Interviewer: A loop tryptophan, beside a cluster of greasy side chains, marks this site on a family 19 glycoside hydrolase from Hyphomicrobiales. The binder is a nanobody, numbered sequentially rather than by an antibody scheme.

The target is: MNMYLGDTRLLIEAGRERGLLRNQMAYVLATSYHETAHTMKPINEMGGEKYLRSKKYWPYIGRGYVQITWSENYVKAGKVLGVDFVSKPELLLKPEYAAPIIIAGMVEGWFAGDDKA

The starting nanobody is: QVQLVETGGGLVQAGGSLRLSCVASGGTSSIEVMGWFRQAPGKERDFVAGIEWSDGSSYYQDSVKGRFTISRDNAKNTVYLQMNSLKPEDTAVYYCKAQTDPARRSFGPRSVWGRGTLVTVSS

This is the structural model for those sequences.
Amino acid sequence: MNMYLGDTRLLIEAGRERGLLRNQMAYVLATSYHETAHTMKPINEMGGEKYLRSKKYWPYIGRGYVQITWSENYVKAGKVLGVDFVSKPELLLKPEYAAPIIIAGMVEGWFAGDDKA
Amino acid sequence: QVQLVETGGGLVQAGGSLRLSCVASGGTSSIEVMGWFRQAPGKERDFVAGIEWSDGSSYYQDSVKGRFTISRDNAKNTVYLQMNSLKPEDTAVYYCKAQTDPARRSFGPRSVWGRGTLVTVSS
């Protein structure tokens, strides 16, 4: 992993502050690399405007390192940081919000569960 | 599990053309958007073109508009990238990406990537 790629160091620092285990940190970094097209920067999901507006979760489209999607998950992230992401969803594209969210998700077990279609 | 395999890369002179193919297999019914990205040595992986699986609506990075065309063949679960008027700046490994429906699992991976195919455009 290139430590200077995008927000890699920011994610490592955030995880260390929360005491992530080595395997938890590896998951955070690998997932962020995979989901951000190897940029390690928080991004929107793919899609043209017509496609995105057709989604049941619009306007709460996938955002961040781990593509937080759906209004209820935006609310959940907001409670972690005391931020109203429902009113200002674009804040999830800012590393200062996106990084603590993936770390909190790791600590709180948001990534464990059934794969639902 | 969705799997993607790219083919069609190679060496071509500037001004030439290549057609890339990306074949999807596995649980392909979950695919919502397909696209092409590219990564030149020492550069970030960049979006090139995308296509909505259901209706074929397509969109492009500005630097390739008018030169590249993305298309799909639903019967073959295949996406194509026709690259015309190629320039040395187009030299990169080209990656196919599938984006899947998030259902309620917003915290798991939505992206599937192919292994890439190298395109080299000589001057």

How do they meet?

Designer: Every structure and binding outcome here is a computer prediction, not a measurement. The binder's CDR3 reaches target Trp110, Glu35 and Glu45, while CDR1, CDR2 and the framework surround target Met46 and Tyr51. Each step modifies the parent, the best design so far.

Interviewer: In the model, does p.Ser106Pro + p.Phe107Leu in CDR3 tighten or loosen the complex?

Designer: It tightens the modelled complex, and becomes the parent. Ser106 had no steady contact; proline rests on target Asn73, Lys76 and Trp110. Leu107 keeps phenylalanine's contacts with target Ile68, Trp110 and Phe111, loses Asn73, and adds Val66, Ile102 and a backbone hydrogen bond to Trp110. Leucine may fit the cluster better while proline stiffens the loop.

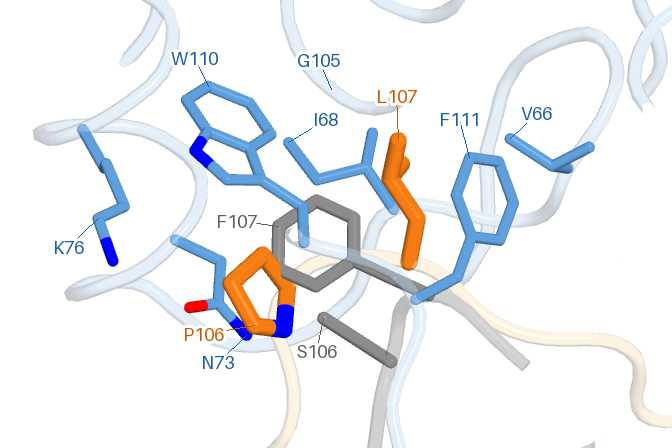
Replacements p.Ser106Pro + p.Phe107Leu near target Ile68, Asn73 and Trp110, with old side chains gray, new ones orange and target residues blue. Here and below, any dashes link polar atoms that lie close in one sampled model; the text follows the consensus of the predictions, so the two can differ.

Interviewer: Will p.Pro109Arg + p.Ser111Lys + p.Val112Lys let CDR3 engage more strongly?

Designer: No, far less strongly, the model predicts, and no reliable pose emerges. Pro109 lay against target Glu35, Ser111 hydrogen-bonded to target His34 and Glu35, and Val112 grazed His34. Long, positive side chains may crowd this spot.

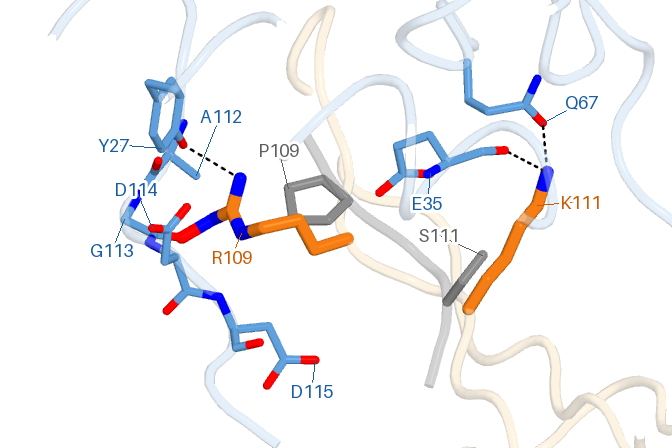
Replacements p.Pro109Arg + p.Ser111Lys near target Glu35, Gln67 and Asp115.

Interviewer: Does p.Glu32Asp + p.Pro102Thr damage the interface?

Designer: Yes, predicted binding suffers badly. In CDR1, the shorter Asp32 keeps the salt bridge to target Lys55 but loses the hydrogen bond to Tyr51. In CDR3, Thr102 trades proline's packing on target Tyr57 and Thr69 for a hydrogen bond to Trp70. Some framework contacts also disappear.

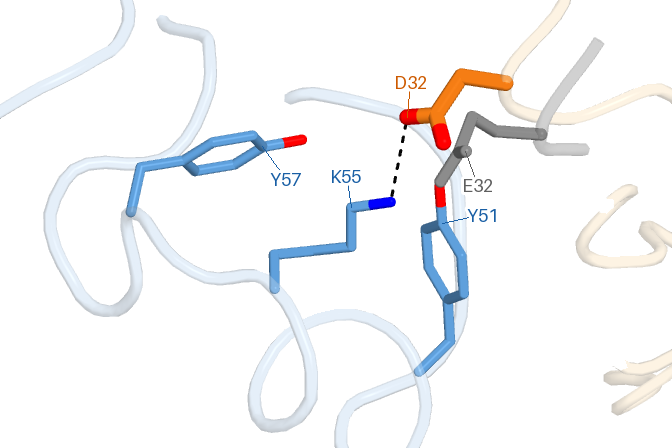
Replacement p.Glu32Asp beside target Tyr51 and Lys55.

Interviewer: Does p.Pro106Ala + p.Arg110Lys tighten or loosen things?

Designer: It greatly loosens the modelled complex. Ala106 touches target Ala112 instead of Asn73, Lys76 and Trp110. Lys110 retains its backbone bond to target Glu35 but lies on Gln67, losing arginine's salt bridge to Glu45. Positive charge alone apparently cannot preserve that bridge.

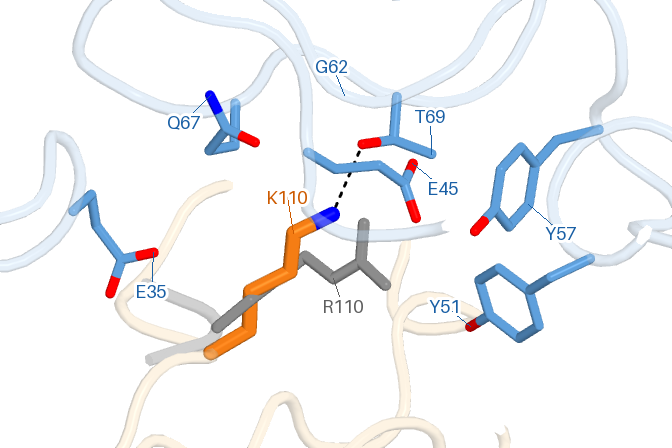
Replacement p.Arg110Lys near target Glu35, Glu45 and Gln67.

Interviewer: Will p.Leu107Ile + p.Arg110Ser strengthen engagement?

Designer: No, predicted binding falls steeply, with no dependable pose. Serine cannot replace arginine's bridge to target Glu45, and isoleucine, branching nearer the backbone, may fit leucine's hydrophobic niche poorly.

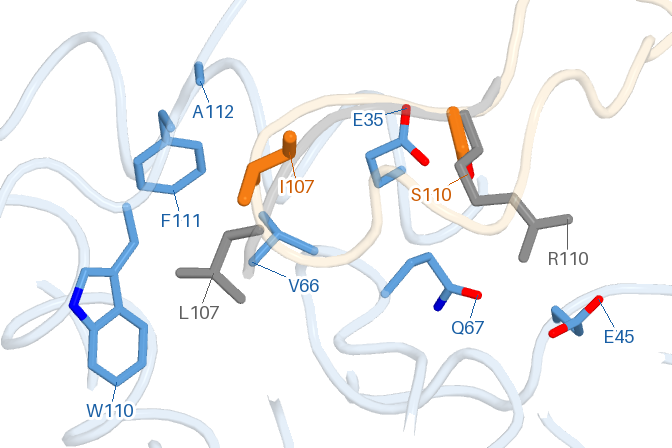
Replacements p.Leu107Ile + p.Arg110Ser, laid onto the parent's pose, near target Glu45, Val66 and Trp110.

Interviewer: Does p.Ser57Asn + p.Tyr59Asn + p.Gly108Ser harm the interface?

Designer: No, it likely benefits binding, and all three carry forward. In CDR2, position 57 goes from no steady contact to brushing target Lys50, while Asn59 surrenders tyrosine's hold on target Gly47 and only skims Gly48. Position 108 stays in light contact. These changes explain little, but binder Arg105 gains hydrogen bonds to the backbone of target Gly109 and Phe111, which may help.

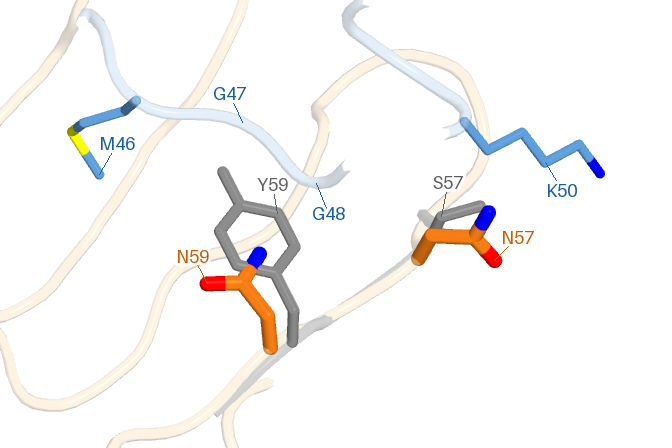
Replacements p.Ser57Asn + p.Tyr59Asn beside target Gly47, Gly48 and Lys50.

Interviewer: Is the complex tighter or looser with p.Glu32His + p.Arg104His?

Designer: Much looser, as modelled. His32 loses the bridge to target Lys55 and merely grazes Tyr51. In CDR3, His104 still meets target Trp70 and Asn73, but its salt bridge to Glu72 becomes a hydrogen bond. Binder Arg105 also loses its new bonds.

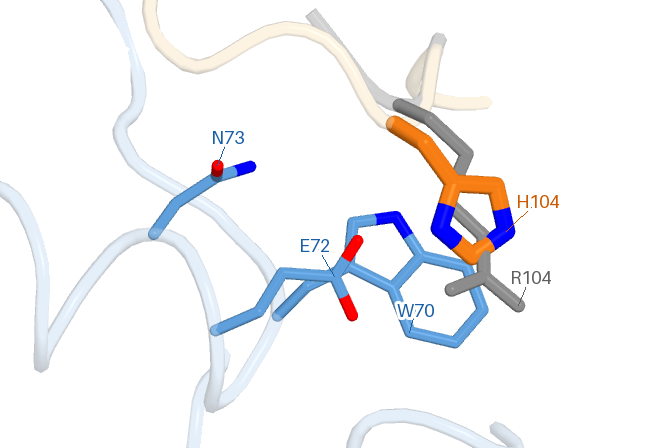
Replacement p.Arg104His beside target Trp70, Glu72 and Asn73.

Interviewer: Will p.Arg104Gly + p.Pro109Arg make it engage more strongly?

Designer: No, about as strongly in the prediction, so the parent stays. Gly104 gives up target Trp70, Glu72 and Asn73. Arg109 keeps proline's contact with target Glu35 and adds a hydrogen bond to Thr31. Arginine can therefore fit at 109, suggesting the lysines mattered in the earlier triple replacement.

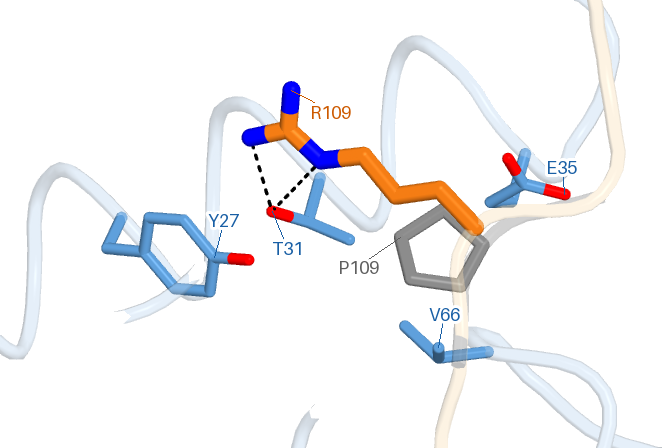
Replacement p.Pro109Arg near target Thr31 and Glu35.

Interviewer: Does p.Ser54Arg + p.Arg104Gly hurt the interface?

Designer: No, binding likely improves, and this becomes the parent. Position 54 in CDR2 has no steady contact before or after, and Gly104 again abandons arginine's partners, so direct contacts cannot explain it. Binder Arg105 now settles on target Trp110, and Asn57 and Asn59 on target Lys50 and Gly48, though binder Glu32 and Glu52 each lose a hydrogen bond. Glycine may let CDR3 adjust, but neither replacement is tested alone.

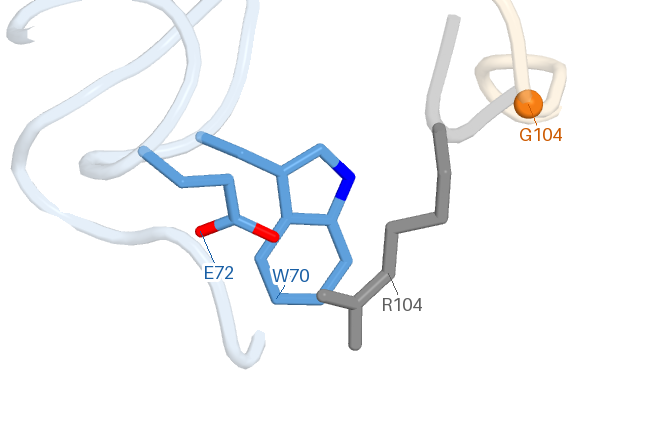
Replacement p.Arg104Gly near target Trp70 and Glu72.

Interviewer: Does p.Lys97Glu + p.Pro109Val + p.Ser111Gly tighten or loosen the complex?

Designer: It loosens it sharply in the model, leaving no trustworthy pose. Lys97 in CDR3 lay on target Met46, and Pro109 on target Glu35. Reversing the charge at 97 could disfavor this acidic neighborhood, while glycine removes the hydroxyl that bonded to Glu35.

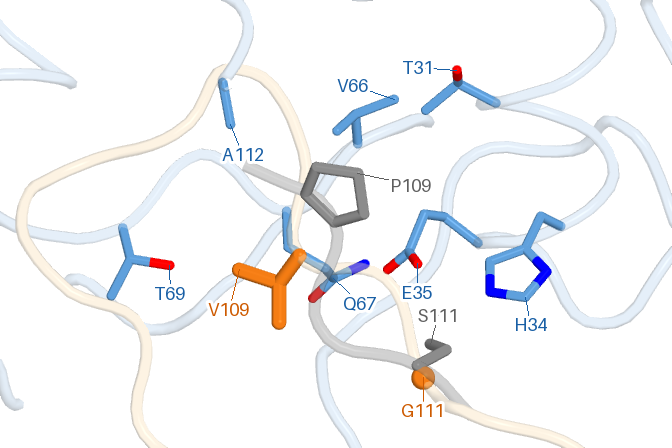
Replacements p.Pro109Val + p.Ser111Gly, laid onto the parent's pose, near target His34 and Glu35.

Interviewer: Will p.Glu52Asp + p.Leu107Phe + p.Ser111Asp give stronger engagement?

Designer: No, far weaker is predicted, without a credible pose. Shortening Glu52 in CDR2 may cost its contact with target Tyr51, and Asp111 would put negative charge beside target Glu35. Phe107 undoes leucine's fit, although the starting design accommodated it.

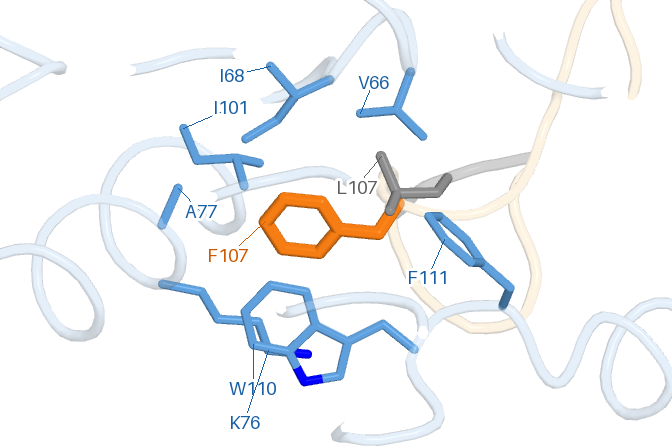
Replacement p.Leu107Phe among target Val66, Ile68, Trp110 and Phe111.

Interviewer: Does p.Glu52Phe + p.Ser111Asn damage the interface?

Designer: Yes, binding likely suffers greatly. Phe52 leaves target Tyr51 for Ser54. Asn111 still hydrogen-bonds to target Glu35 but loses serine's backbone bonds to His34 and Glu35. The binder shifts, and its Glu32 parts from target Lys55.

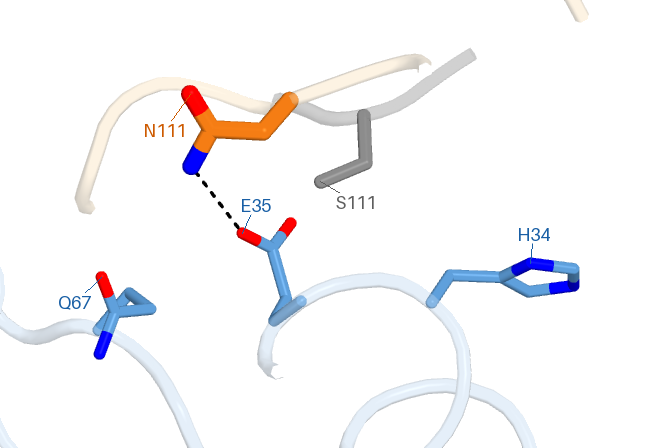
Replacement p.Ser111Asn beside target His34 and Glu35.

Interviewer: Does p.Pro106Met + p.Leu107Ala + p.Pro109Gly tighten or loosen it?

Designer: The modelled complex loosens considerably. Met106 adds target Ile68 and Lys76 to proline's contacts, but Ala107 reaches only target Val66 and Phe111, and Gly109 scarcely meets Glu35. An underfilled niche and a floppier loop are plausible causes.

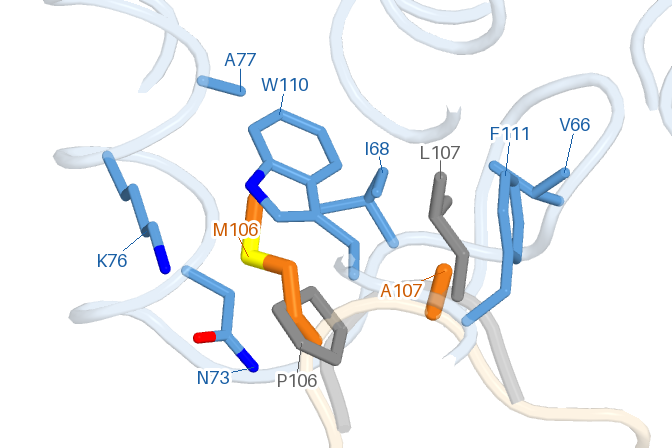
Replacements p.Pro106Met + p.Leu107Ala near target Val66, Ile68 and Trp110.

Interviewer: Will p.Pro102Tyr + p.Pro106Tyr engage the target more strongly?

Designer: No, much less strongly, by prediction. Tyr102 loses target Tyr57 and Thr69 and finds no steady partner. Tyr106 keeps target Trp110 but swaps Asn73 for Ala112, and binder Arg105 loses target Gly109 and Trp110. Compact prolines seem to suit this loop better.

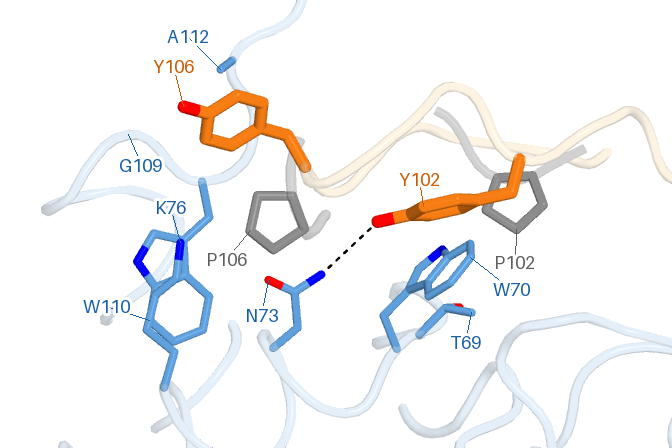
Replacements p.Pro102Tyr + p.Pro106Tyr near target Thr69, Asn73 and Trp110.

Interviewer: Does p.Gly35Arg + p.Pro109Ala harm binding?

Designer: Yes, severely in the prediction, and no convincing pose remains. Gly35 in CDR1 sat just against target Met46, where arginine may lack room. Alanine also offers target Glu35 less surface than proline.

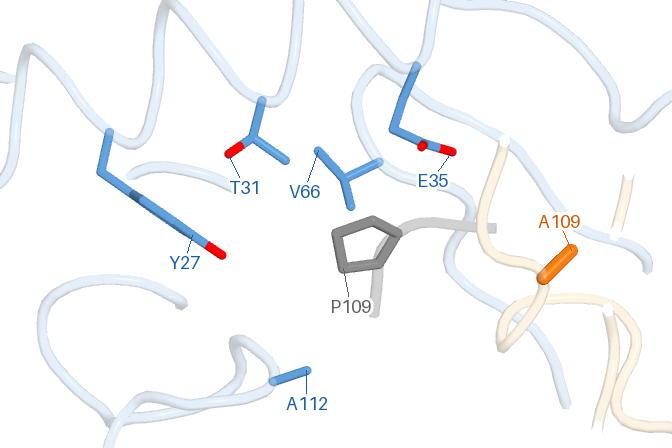
Replacement p.Pro109Ala, laid onto the parent's pose, near target Thr31 and Glu35.

Interviewer: Does p.Val33Thr + p.Pro102Ile tighten or loosen the complex?

Designer: It loosens the modelled complex substantially, and the binder moves. In CDR1, polar Thr33 loses valine's packing on target Met46 and Tyr51, only brushing Lys55. Ile102 just skims target Tyr57 and Trp70. Both positions lose close nonpolar contact, which may explain the shift.

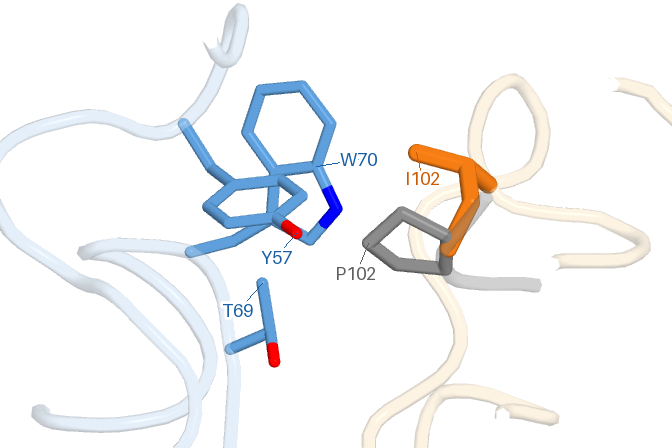
Replacement p.Pro102Ile near target Tyr57, Thr69 and Trp70.

Interviewer: Which design is best overall?

Designer: The one carrying p.Ser54Arg + p.Ser57Asn + p.Tyr59Asn + p.Arg104Gly + p.Ser106Pro + p.Phe107Leu + p.Gly108Ser. Its predicted binding is far better than the start's, with a confidently modelled interface.

Its sequence is: QVQLVETGGGLVQAGGSLRLSCVASGGTSSIEVMGWFRQAPGKERDFVAGIEWRDGNSNYQDSVKGRFTISRDNAKNTVYLQMNSLKPEDTAVYYCKAQTDPAGRPLSPRSVWGRGTLVTVSS

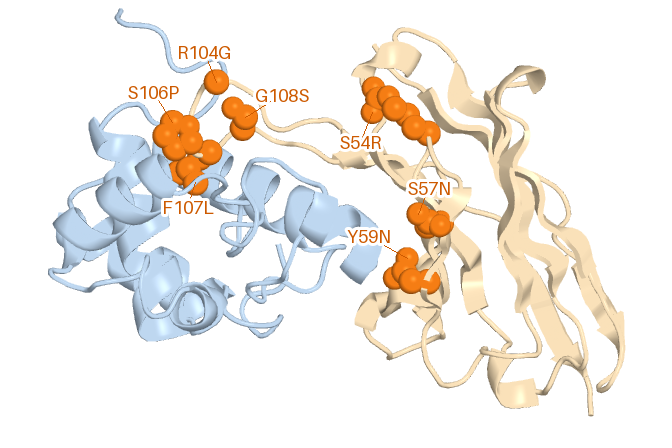
The final complex, with the target pale blue, the binder pale orange and side chains differing from the start as orange spheres.

Interviewer: What does this target want from a binder?

Designer: Replacements came in groups, so single positions remain inferences. The predictions favor binder Leu107 in the hydrophobic cluster around target Trp110, with Arg105 alongside and compact prolines at 102 and 106. Facing target Glu45 and Glu35, they favor Arg110 for the salt bridge and small Ser111 for hydrogen bonds. Around target Met46, Tyr51 and Lys55, they favor nonpolar Val33, tiny Gly35 and full-length glutamates at 32 and 52. The salt bridge from binder position 104 appears dispensable. They disfavor shrinking Leu107, replacing Arg110 or Ser111, exchanging those two prolines, and adding bulk or polarity against target Met46.